The target was ribonuclease inhibitor-like isoform X3 from Boreoeutheria, possibly a single domain of it.

Target sequence: MGLKLLCEGLKQPDCHLKDLALWTCHLSGACCQDLCNALYTNEHLRDLDFSDNALGDEGMRVLCEGLKCPCCKLQTLWLAECHLTDACCGALASVLNRDENLTLLDLSGNDLKDFGVQMLCDALIHPICKLQTFYLDTDPSREDAFRKMEVLKMSKPGICCLRECLI

Starting binder: GNLPKYVLVISELREDGTRPPLLQSRIIADDLELAKADVERWRERFGDEPDSPFNPKHHEAEFMTREEAVRRLGKGKVDRIFGR

Predicted structure:
Amino acid sequence: MGLKLLCEGLKQPDCHLKDLALWTCHLSGACCQDLCNALYTNEHLRDLDFSDNALGDEGMRVLCEGLKCPCCKLQTLWLAECHLTDACCGALASVLNRDENLTLLDLSGNDLKDFGVQMLCDALIHPICKLQTFYLDTDPSREDAFRKMEVLKMSKPGICCLRECLI
Amino acid sequence: GNLPKYVLVISELREDGTRPPLLQSRIIADDLELAKADVERWRERFGDEPDSPFNPKHHEAEFMTREEAVRRLGKGKVDRIFGR
């Protein structure tokens, strides 16, 4: 895999990469710890795309510890099709309640239910949150989550919440 | 208008001659030489490990304009890279 050594590069104090796309890599919880550790020291990374990896809720919780670090200046986070469920939404909401940098979060193609969506939307309404784009595949038959997304749009009128086509 | 920025692509060098991309990073023009220096330092520090993405025996790092990347990777993948 080699992700551990890539993360060692990201930890170097003079790393100049500002975005990183690693879609279709098979990531594990151990790899998420390496990335979390890099986020504790890397202040330059702005865009991270992990879409289409089986990150899972445990990996997401580990990653969230790095995202909460004041050194982390990430602005866009792409996590489409990462095998996430409501179980990680508490950790992710905790990031959103504290973070002033993230402007885009893509969670499309995951298995989030009304409870997880409600947690995330409640976090996004908080004045500290600067998110401008929040992608989520919401089944219209889940009316509570869908309505919560509509309320979010009223509170943040410039927010983009729908993903029409991936490619 | 402004032309697209560069992209760093690190690819696996396979014995069948294919070079599937492992990592892509968009590079603004002002950062190009800095990012090249980053890759060279990582190659020196981490390039001896067999599975390292910085080992030149098994991986290749390429800095390309958007147009060059279309020839290397195809338009669809490049549109995804630059449309993020």

All structures and binding outcomes described here were computed, and none was measured.

Round 1 changed the binder's Gln24 to Phe in its second strand, where the glutamine made a backbone hydrogen bond with target Ala21. The swap was predicted to improve binding and became the template. Phe24 kept that bond and laid its ring against target Ala21 and Trp23. The added nonpolar contact probably outweighed the loss of a salt bridge between binder Arg80 and target Asp49.

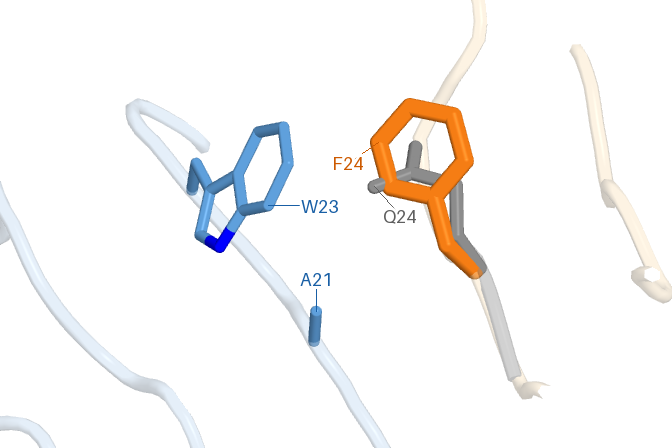
Gln24 to Phe beside target Ala21 and Trp23, with the old side chain in gray, the new one in orange and target residues in blue. Each close-up shows one of several predicted models, with close polar atoms joined by dashes; a bond that most other predictions lack is treated as absent in the text.

Round 2 tried Asp38 to Asn in the binder's first helix. The aspartate rested against target Cys15 and His16 and hydrogen-bonded to both the backbone and side chain of His16. This was predicted to impair binding severely, and the template stayed. The variant could not be placed reliably on the target. Asparagine is similar in size but neutral, with a donor replacing an acceptor oxygen, so the His16 bonds may depend on a carboxylate.

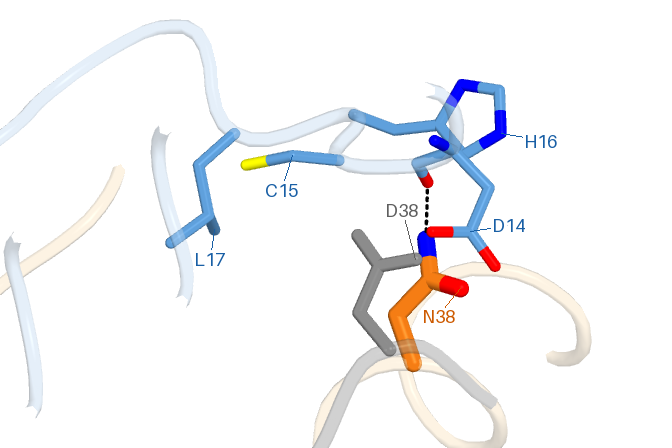
Asp38 to Asn, with target Asp14, Cys15, His16 and Leu17.

In round 3, the swap was Leu22 to Tyr, at a second-strand position touching target Met1. Predicted binding was essentially unchanged, so the leucine remained. The tyrosine reached target Leu22 and Cys25 as well as Met1, while binder Pro53 lost contact with target Gly2. Touching more of the target brought no evident net benefit here.

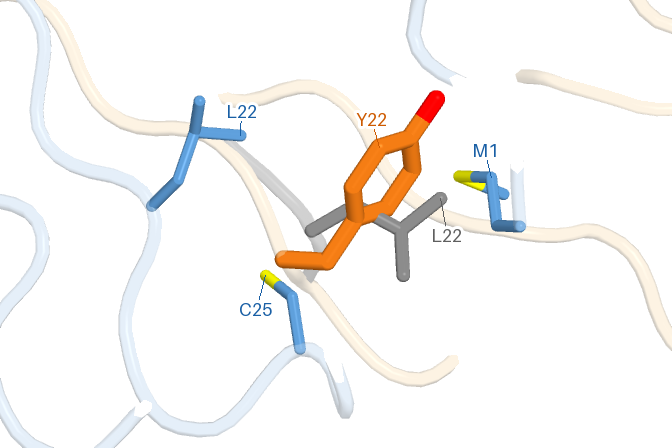
Leu22 to Tyr, with target Met1, Leu22 and Cys25.

Round 4 combined Ser25 to Thr with Pro53 to Ile. The serine, in the second strand, hydrogen-bonded to the backbone of target Asp19, and the loop proline lay by target Gly2. The pair was predicted to impair binding greatly and was dropped. No dependable complex emerged. Threonine's extra methyl might crowd the strand pairing, or the loop might need proline's rigidity, but neither was tested alone.

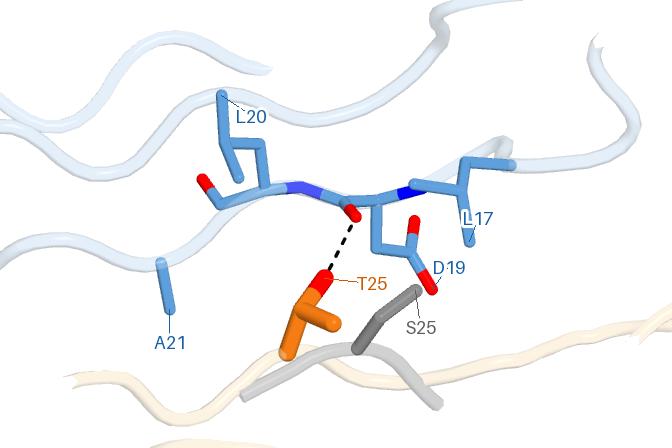
Ser25 to Thr, with target Leu17, Asp19, Leu20 and Ala21.

Round 5 made three swaps: Leu8 to Phe, Arg41 to Ile and Arg45 to Met. Leu8, in the first strand, touched target Leu17. In the first helix, Arg41 formed a salt bridge and a hydrogen bond with target Asp14, and Arg45 hydrogen-bonded to target Gln12. Together they were predicted to impair binding sharply, and none was kept. Phe8 had no consistent partner, Ile41 only grazed Asp14, and Met45 met Gln12 without a hydrogen bond. Nonpolar side chains probably suited this polar target loop poorly, though Phe8 may have contributed too.

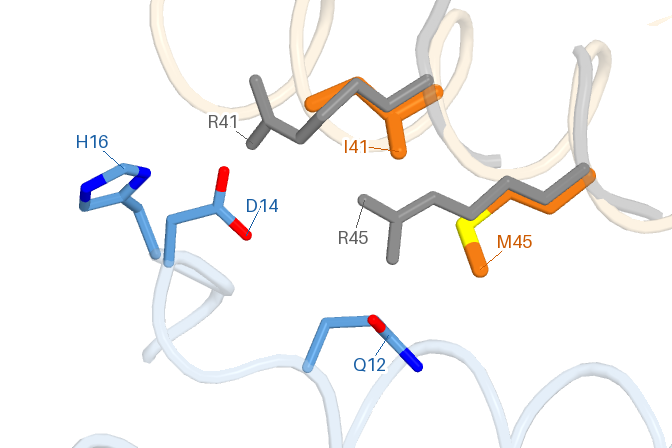
Arg41 to Ile and Arg45 to Met, with target Gln12, Asp14 and His16.

Round 6 paired Leu8 to Phe with Arg84 to Met. Leu8 touched target Leu17, while the C-terminal arginine formed salt bridges with target Asp47 and Asp49 and leaned on Trp78. The combination was predicted to impair binding heavily and was set aside. Its position on the target was uncertain. Methionine cannot pair with those acidic residues, but the bulkier Phe8 was an equally possible cause.

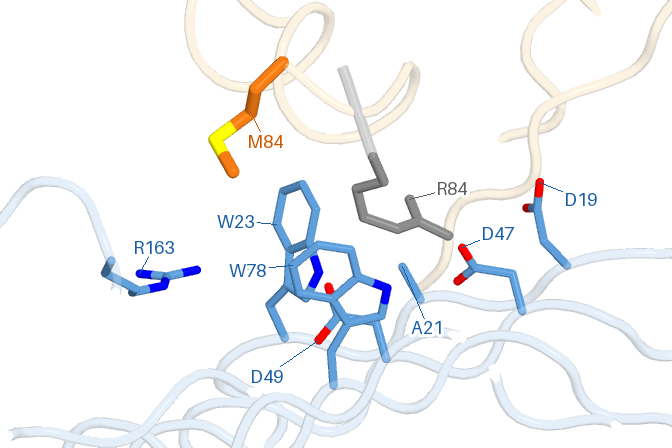
Arg84 to Met, overlaid on the earlier design's pose, with target Asp19, Ala21, Trp23, Asp47, Asp49, Trp78 and Arg163.

Round 7 changed Phe24 to Leu and Trp42 to Met. Phe24 covered target Ala21 and Trp23. Trp42, in the first helix, sat against target Gly9, Cys15 and Leu17 and hydrogen-bonded to the Gly9 backbone. These swaps were predicted to impair binding by a wide margin, leaving the template as it was. Leu24 retained only its backbone bond, Met42 touched only Gly9, and binder Arg26 lost its backbone bond to target Asp19. The smaller side chains apparently could not cover what the rings had.

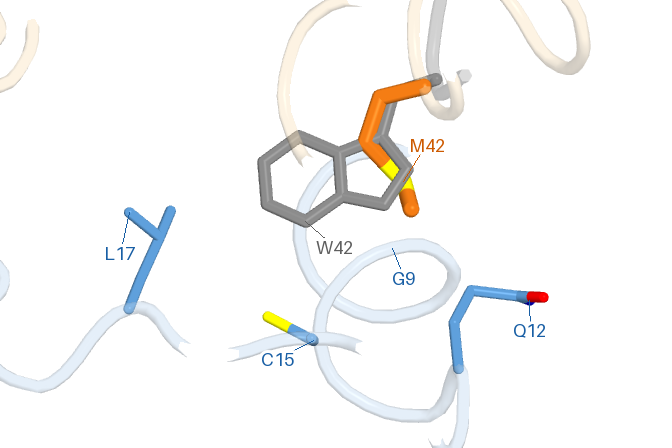
Trp42 to Met, with target Gly9, Gln12, Cys15 and Leu17.

Round 8 tested Arg80 to Lys in the third helix, where the arginine lay against target Trp23. The swap was predicted to impair binding and was not adopted. Lysine still touched Trp23, so the contacts did not explain the result. Arginine's flat guanidinium group may simply suit an indole ring better.

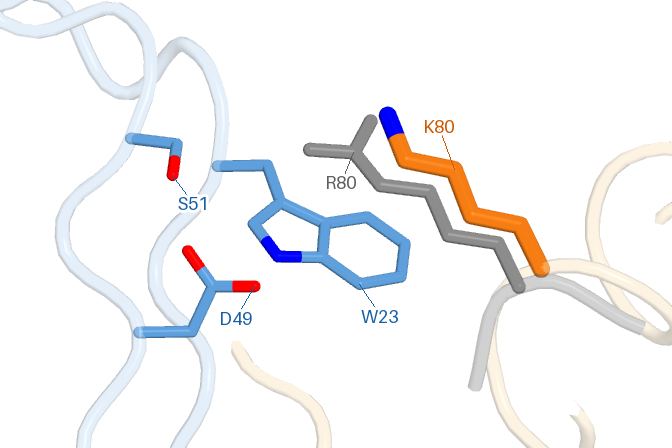
Arg80 to Lys, with target Trp23, Asp49 and Ser51.

Round 9 joined Phe24 to Leu with Arg26 to Lys. Along the second strand, Phe24 contacted target Ala21 and Trp23, and Arg26 had a backbone bond to target Asp19 and salt bridges with Asp19 and Asp47. This variant was predicted to impair binding, so the template held. Leu24 touched Trp23 but no longer covered Ala21, and Lys26 lost the Asp19 salt bridge while keeping the others' partners in reach. Either loss could have mattered, despite a new backbone bond between binder Leu22 and target Trp23.

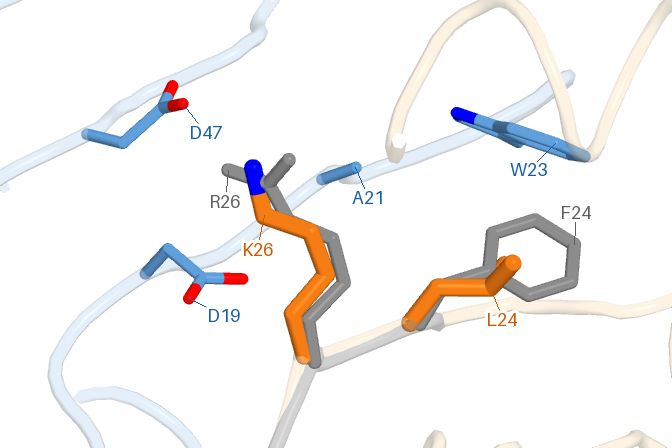
Phe24 to Leu and Arg26 to Lys, with target Asp19, Ala21, Trp23 and Asp47.

Round 10 introduced Leu34 to Tyr, Asp38 to His and Ile81 to Leu. Leu34 and Asp38 both met target His16 from the first helix, and Ile81 touched target Trp23 from the third. The set was predicted to impair binding drastically and was discarded. No trustworthy binding arrangement was found. Losing the Asp38 carboxylate was a plausible cause, given round 2, although the other swaps could have added to it.

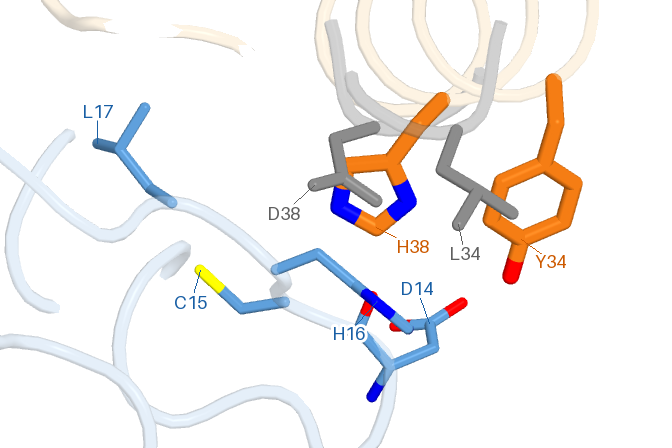
Asp38 to His and Leu34 to Tyr, with target Asp14, Cys15, His16 and Leu17.

Round 11 brought together Glu15 to Pro, Arg26 to Lys and Lys77 to Glu. Glu15, in a loop, had no regular target contact. Arg26 paired with target Asp19 and Asp47, and Lys77, in the third helix, just brushed target Trp23. The three were predicted to improve binding and formed the new template. Pro15 stayed off the interface, Lys26 kept its backbone bond to Asp19 without either salt bridge, and Glu77 settled against Trp23. That closer contact or a stiffer loop may have helped, but no single swap could be credited.

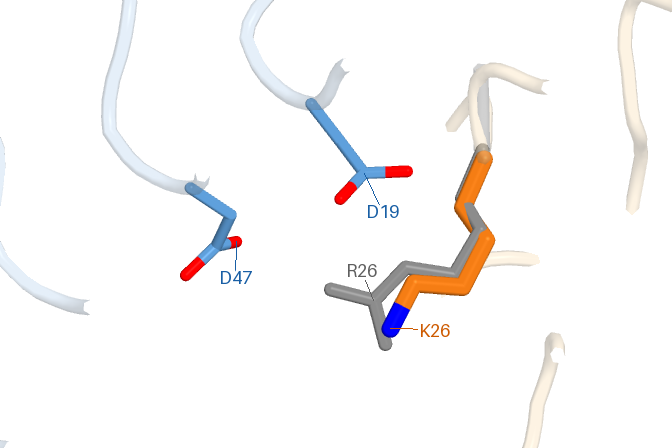
Arg26 to Lys, with target Asp19 and Asp47.

Round 12 tried Phe24 to Tyr, Lys26 to Asn and Asp38 to Asn. The old residues contacted target Ala21 and Trp23, Asp19, and Cys15 and His16, respectively. The swaps were predicted to impair binding severely, and none went forward. The complex could not be modelled with confidence. Asn38 had done the same alone, so this revealed little about the other two.

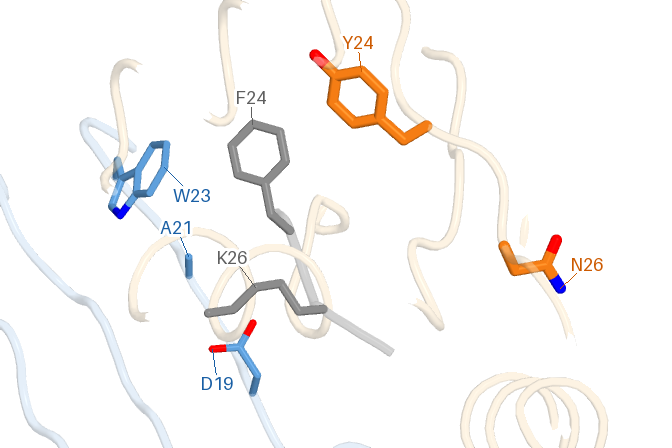
Phe24 to Tyr and Lys26 to Asn, overlaid on the earlier design's pose, with target Asp19, Ala21 and Trp23.

Round 13 combined Leu8 to Phe, Leu22 to Lys and Phe24 to Tyr. Leu8 touched target Leu17, Leu22 touched target Met1, and Phe24 met target Ala21 and Trp23. This set was predicted to impair binding greatly and was not retained. Its placement was unreliable. Crowding at position 8, or polar groups on nonpolar surfaces at 22 and 24, could have been responsible.

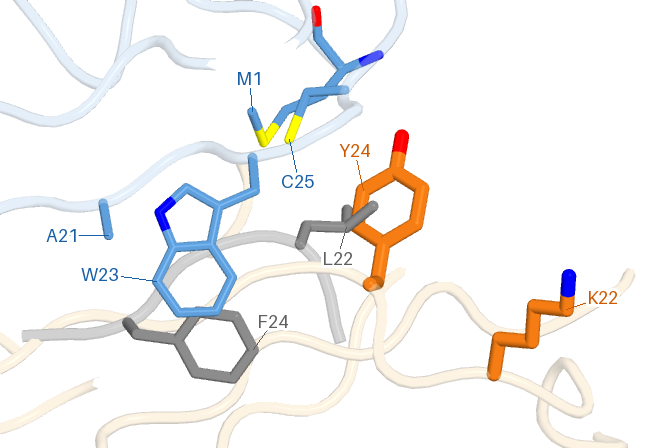
Phe24 to Tyr and Leu22 to Lys, overlaid on the earlier design's pose, with target Met1, Ala21, Trp23 and Cys25.

Round 14 changed Ala35 to Val and Thr65 to Ser. Ala35, in the first helix, scarcely reached target Leu17, and Thr65, in the third strand, lay off the interface. The pair was predicted to improve binding and became the template. Val35 pressed against target His16 and Leu17, binder Leu8 lost its Leu17 contact, and Ser65 gained no partner. Valine filling a small gap was the likelier explanation, though it was not tested separately.

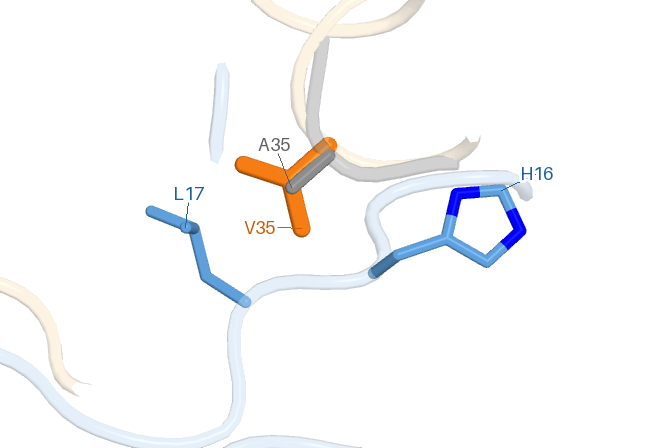
Ala35 to Val, with target His16 and Leu17.

Round 15 tested Phe24 to Gln with Trp42 to Met. The phenylalanine covered target Ala21 and Trp23, and the tryptophan covered target Gly9, Cys15 and Leu17. The two were predicted to impair binding, and the template stood. Gln24 kept its backbone bond and touched Trp23, while Met42 met Gly9 and Gln12 but missed Cys15 and Leu17. New contacts from binder Arg41 to target Asp14 and binder Pro53 to target Gly2 apparently did not compensate. Undoing round 1 may alone have explained the decline.

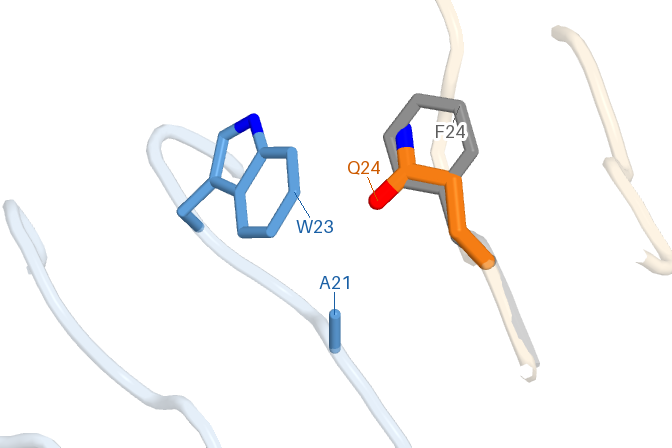
Phe24 to Gln, with target Ala21 and Trp23.

The best design came from round 14 and was predicted to bind far better than the start. It carried Glu15 to Pro, Gln24 to Phe, Arg26 to Lys, Ala35 to Val, Thr65 to Ser and Lys77 to Glu.

Final binder: GNLPKYVLVISELRPDGTRPPLLFSKIIADDLELVKADVERWRERFGDEPDSPFNPKHHEAEFMSREEAVRRLGKGEVDRIFGR

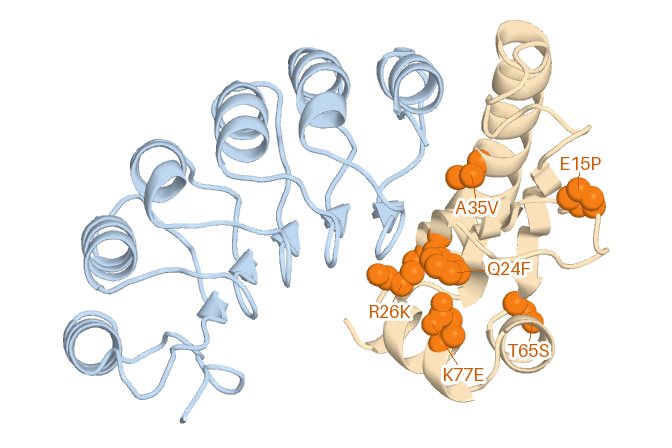
The whole final complex, with the target in pale blue, the binder in pale orange and side chains that differ from the start as orange spheres.

The predictions favored a binder strand paired with target Asp19 to Ala21, with Phe24 covering Ala21 and Trp23. Binder Leu23 supplied nonpolar contact with target Leu6, Leu20 and Leu22, and Ser25 bonded to the Asp19 backbone. Position 26 accommodated either basic residue, and Lys26 bridged to target Asp19 and Asp47 in the final model. Beside target Trp23, arginine was preferred to lysine at binder position 80.

Along the binder's first helix, the clearest predicted need was Asp38 facing target His16. Favored designs also had Val35 against target Leu17, a large aromatic Trp42 over Gly9, Cys15 and Leu17, and charge pairs from binder Asp31 to target Lys18 and binder Arg41 to target Asp14.

The predictions argued most directly against neutralizing Asp38 or giving up Phe24. On weaker evidence from combined swaps, they also disfavored Phe8, Met42, Thr25 with Ile53, and nonpolar replacements for the arginines at 41, 45 and 84.